# Side-chain swaps in a minibinder against a Bradyrhizobium DUF4440 protein

Target, a DUF4440 domain-containing protein from Bradyrhizobium: MAARRSRTEDSMTDHEAVAKNVEAFRLAQIAADPKALDALCADDLSYSHSSGFLEDKAAFVANATDGKTEFLSITYKDPTIKIVGPAAIVRFHWMAEMMTGGQKVTNSLHILMNWLKQGDEWKLLSRSATKL

Starting 69-residue binder: MLTREQAETILAQLREYGPEALAAFFGRHKPPLSGDPERIAAAVESGDPDKFTDEELEDLAEVLVELRS

The site comprised target strand residues, including H49, F53, F71, W94, M98, N107, R127 and K131, together with helix residue N63 and loops around S50, K68 and G101. The binder's first helix lay against target K68, G101 and G102, while its last five residues reached the strands and the S50–S51 loop. All structures and effects described here were computed, and none was confirmed by experiment.

(1) Q13A/E20D/L67K was predicted to destabilize the complex greatly. Binder L67, in helix 4, had rested on target S51 and F53 and made a backbone hydrogen bond to H49; lysine kept only the S51 contact. The shorter side chains at binder 13 and 20 lost target K68 and F53, respectively. Stripping cover from the F53 ring was a plausible cost, and the starting design was retained.

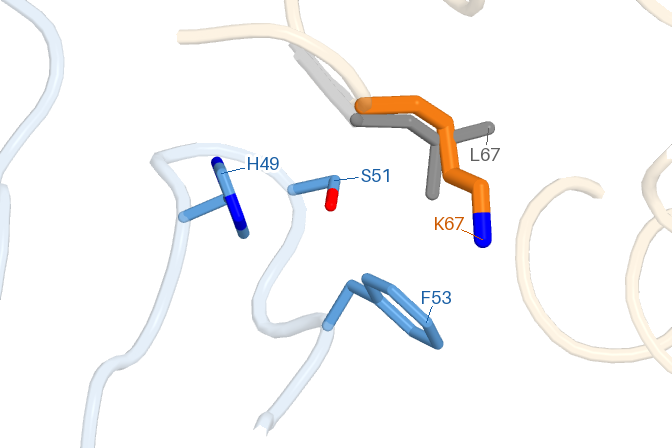
L67K beside target H49, S51 and F53, with the old side chain in gray, the new one in orange and target residues in blue. Here and below, any dashes link polar atoms that lie close in one sampled model; the description keeps to bonds found in a majority of the models.

(2) V65N/S69K also brought a large predicted destabilization and was discarded. Asparagine at binder 65 exchanged valine's packing on target M98 and N107 for a hydrogen bond to N107. At the C-terminus, lysine lost serine's contacts with target W94 and M98 and its backbone bonds to H49 and S50. A long, charged side chain probably suited this partly aromatic pocket poorly.

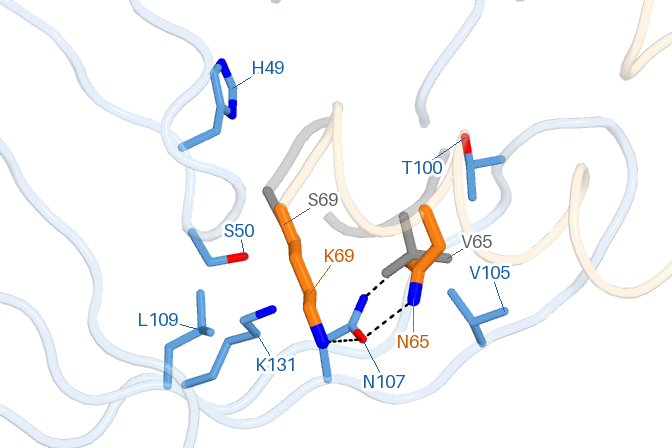
V65N/S69K near target H49, S50, N107 and L109.

(3) Q6E/V65A/S69V was predicted to destabilize the complex. Valine at binder 69 packed widely, on target F71, W94, M98, N107 and L109, but lacked the hydrogen bonds to N107, H49 and S50. Alanine at 65 touched only target V105, and glutamate at 6 bonded to Q103 in place of the G102 backbone. The added nonpolar contact apparently could not offset these changes, so the starting design stood.

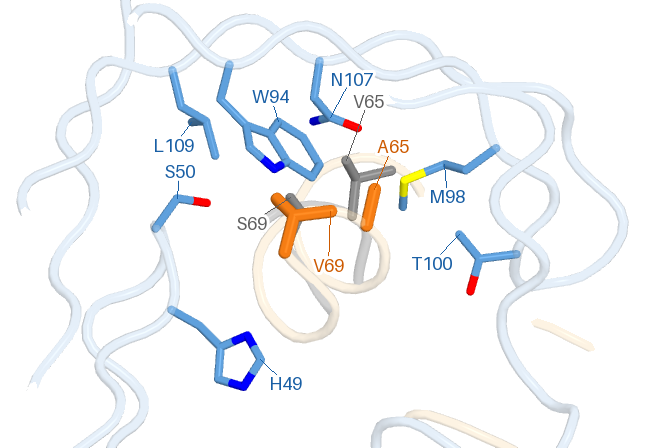
V65A/S69V near target W94, M98, N107 and L109.

(4) With E66S/S69L, the predicted effect was again destabilizing, and neither swap was kept. Serine at binder 66 preserved backbone bonds to target S50 and S51 but gave up the salt bridge to K131. Leucine at 69 reached target F71 but, lacking a hydroxyl, made no hydrogen bond to N107, while binder V65 slipped off M98 and N107. Either swap could have been responsible.

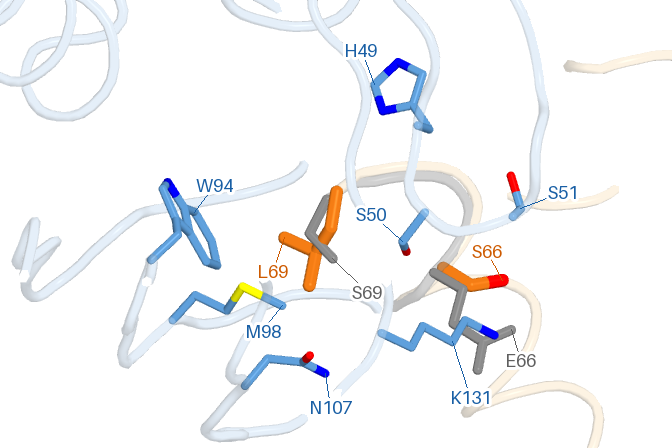
E66S/S69L near target S50, S51, W94, N107 and K131.

(5) Q13M/A21V/E66D was predicted to stabilize the complex and became the best design so far. Aspartate at binder 66 retained the salt bridge to target K131 and added a side-chain hydrogen bond to S50, suggesting that the shorter acid fitted this loop well. Methionine at 13 lay against target K68 as glutamine had, offering a more hydrophobic partner for the lysine's carbon chain. Valine at 21 made no lasting target contact. The individual contributions could not be separated.

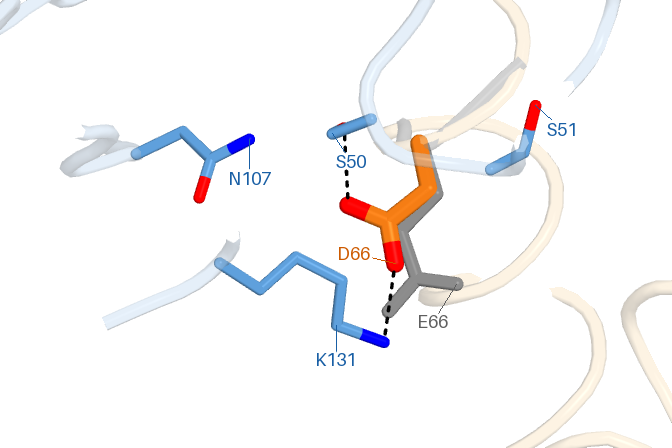
E66D with target S50, S51, N107 and K131.

(6) L64H/V65I, made on this new design, was predicted to destabilize the complex and was set aside. Histidine at binder 64 replaced packing on target T100 with hydrogen bonds to T100 and the G101 backbone. Isoleucine at 65 touched only target V105, whereas valine had also met M98 and N107. Even one extra carbon may have upset the fit of helix 4 against the strands.

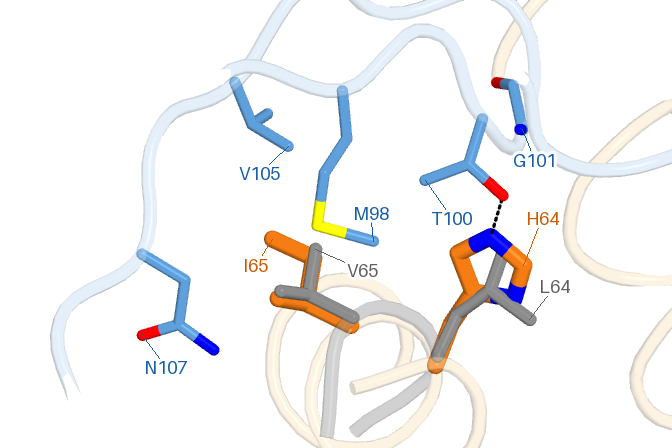
L64H/V65I near target M98, T100, G101, V105 and N107.

(7) Destabilization was likewise predicted for T9E/M13D, which was not adopted. Glutamate at binder 9 stayed on target G101 and gained a hydrogen bond to the G102 backbone. Aspartate at 13, however, only grazed target K68 despite its complementary charge, probably because it lacked methionine's reach.

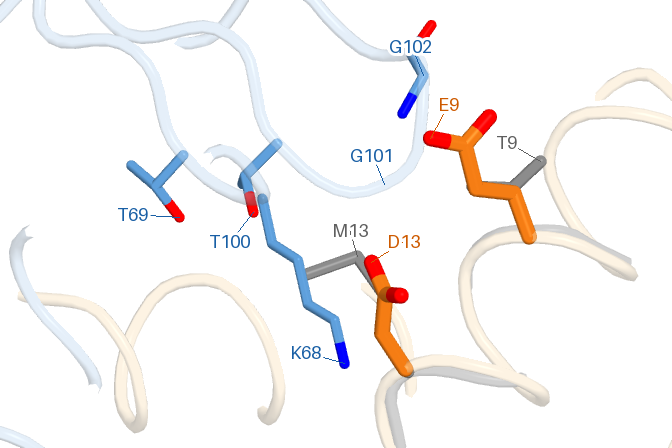
T9E/M13D near target K68, G101 and G102.

(8) L2A/M13V/Y17F was predicted to destabilize the complex severely and was dropped. Alanine at binder 2 nearly lost target Q103, but valine at 13 still met K68 and phenylalanine at 17 still met F53. Elsewhere, binder E20 left target F53, V65 left M98, and E16 approached the like-charged target D66. These scattered shifts did not clearly explain so large an effect.

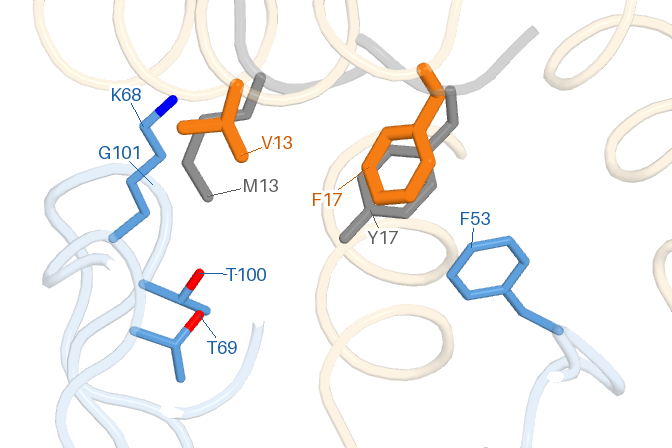
M13V/Y17F near target F53 and K68.

(9) F25A/S69T was predicted to stabilize the complex, and both swaps were carried forward into a new best design so far. Threonine at binder 69 kept serine's hydrogen bond to target N107 and its backbone bonds to H49 and R127, though not to S50, and extended its packing from W94 to F71 and M98. Its hydroxyl and methyl groups plausibly served both the polar and nonpolar parts of the pocket.

Binder F25, in helix 2, had made no stable target contact, and alanine merely brushed S51. Nearby, binder V21 took over from E20 on target F53, and R28 moved away from the like-charged K131 to bond with the S51 backbone. Removing the ring may therefore have helped helix 2 settle.

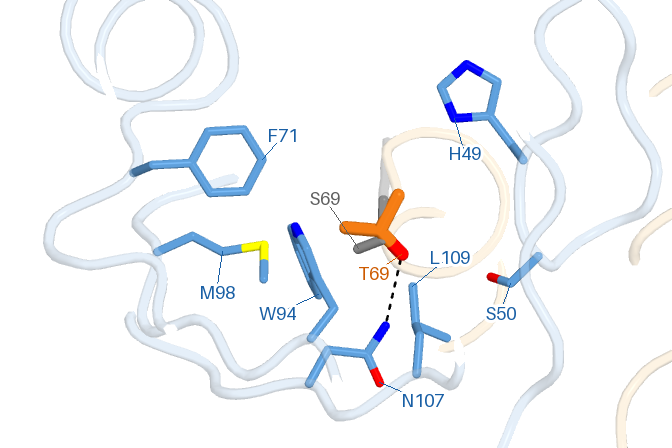
S69T among target H49, F71, W94, M98 and N107.

(10) T9E/S34K left the predicted stability essentially unchanged and was not kept. Glutamate at binder 9 rested on target G101 as threonine had, and loop position 34 stayed clear of the target. This tolerance suggested that M13D was the costlier swap in variant 7, although the parent design differed.

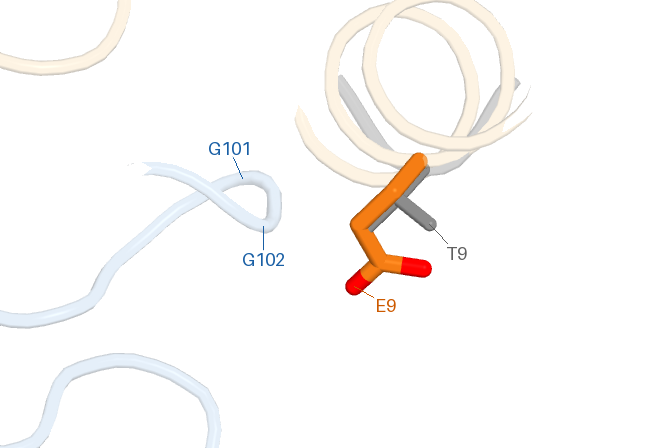
T9E beside target G101 and G102.

(11) L2M/T9E/S46T was also predicted to be neutral, leaving the best design so far in place. Methionine at binder 2 had less contact with target Q103 than leucine, glutamate at 9 remained on G101, and position 46 in helix 3 lay outside the interface. The N-terminal contact with Q103 thus appeared to matter little.

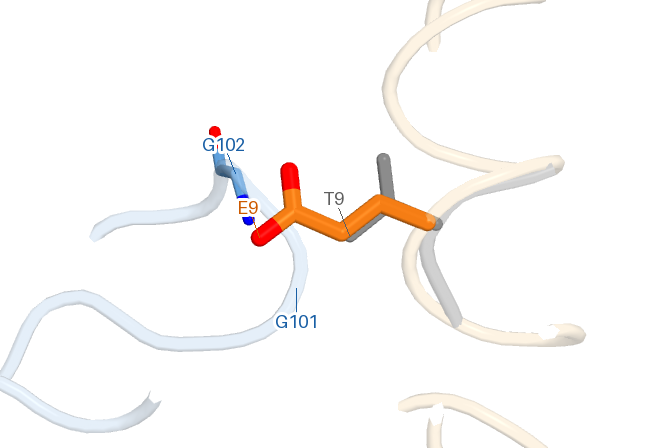
T9E with target G101 and G102.

(12) For S46T/A61F, no appreciable change in stability was predicted, and neither swap was retained. Binder 46 again made no contact. Alanine at 61 in helix 4 had only skimmed target Q103, whereas phenylalanine spread across T100, Q103 and V105, and binder Q6 lost its packing on G102. Covering this largely polar patch with a ring seemed to bring no net benefit.

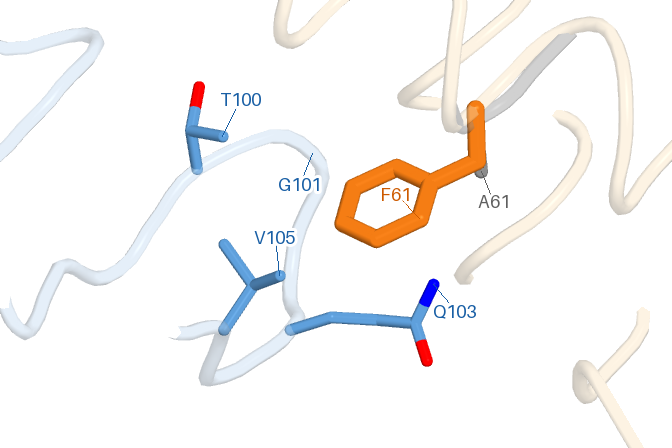
A61F against target T100, Q103 and V105.

(13) L2M/K30R/D54P was predicted neither to stabilize nor to destabilize the complex, and was passed over. Methionine at binder 2 again loosened the contact with target Q103, arginine at loop position 30 lost the backbone bond to K131, and position 54 remained away from the target. These peripheral contacts appeared dispensable.

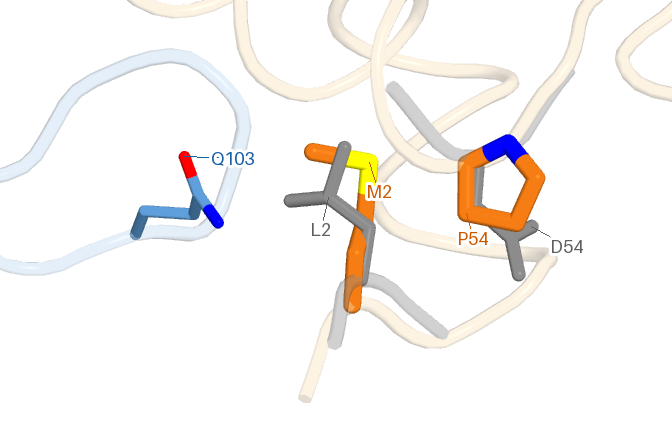
L2M/D54P, shown with target Q103.

(14) L2M/T9E/A61F had no clear predicted effect, so the best design so far was unchanged. Each swap behaved as before: methionine at binder 2 scarcely reached target Q103, glutamate at 9 lay on G101, and phenylalanine at 61 covered T100, Q103 and V105. Combining tolerated swaps along this edge revealed no hidden gain.

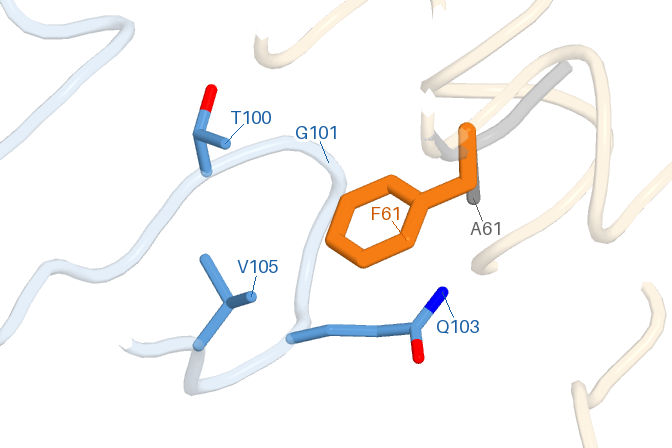
A61F with target T100, G101, Q103 and V105.

(15) Q6A/D66S/L67H was predicted to destabilize the complex greatly and was rejected. Alanine at binder 6 lost the hydrogen bond to the target G102 backbone, and serine at 66 reduced the K131 salt bridge to a hydrogen bond. Histidine at 67 kept leucine's contacts and added a bond to target S51, but placed a more polar group against F53. The result echoed variants 1 and 4, without isolating any one swap.

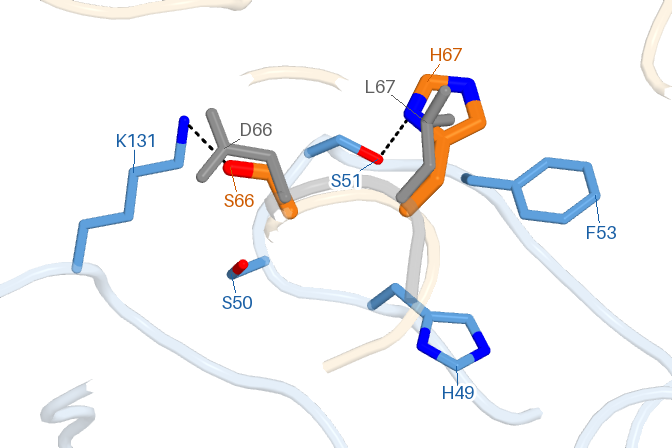
D66S/L67H near target H49, S50, S51, F53 and K131.

(16) A25N/H29L was predicted to destabilize the complex and was not carried forward. Asparagine at binder 25 gained a hydrogen bond to target S51, while leucine at loop position 29 lost histidine's faint contact with K131, and binder K30 lost its backbone bond there. Since variant 13 had shed that bond harmlessly, crowding at 25 or a disturbed loop seemed the likelier cause.

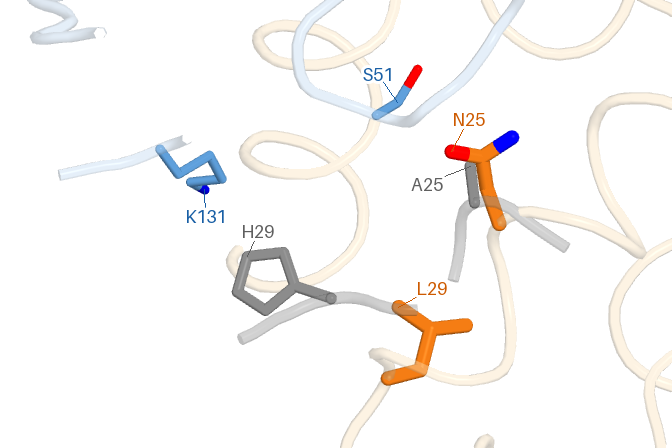
A25N/H29L near target S51 and K131.

The best design overall was variant 9, which differed from the start by Q13M/A21V/F25A/E66D/S69T. Its complex was predicted to be far more stable, with a confidently modelled interface.

Final sequence: MLTREQAETILAMLREYGPEVLAAAFGRHKPPLSGDPERIAAAVESGDPDKFTDEELEDLAEVLVDLRT

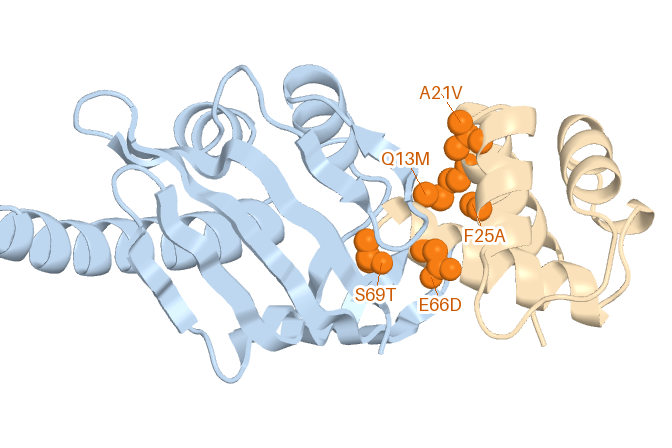
The whole final complex, with the target in pale blue, the binder in pale orange and side chains that differ from the start as orange spheres.

Taken together, and allowing that swaps were always made in groups, the predictions favored an interface carried by binder positions 65–69. They favored valine at 65 against target N107, a short acid at 66 for K131 and the S50–S51 loop, and leucine at 67 on F53. Position 69 was best served by threonine, which bonded to target N107 while packing on F71, W94 and M98. Binder R68, never varied, linked target N63, D66 and T69.

In support, the predictions favored glutamine at binder 6 for the target G102 backbone, methionine at 13 along K68, Y17 and V21 on F53, and a small residue at 25. They disfavored losing the acid at 66, polar residues at 67, charged or purely nonpolar residues at 69, and short side chains at 13. Extra bulk at binder 61 and the swaps tried away from the interface offered no predicted advantage.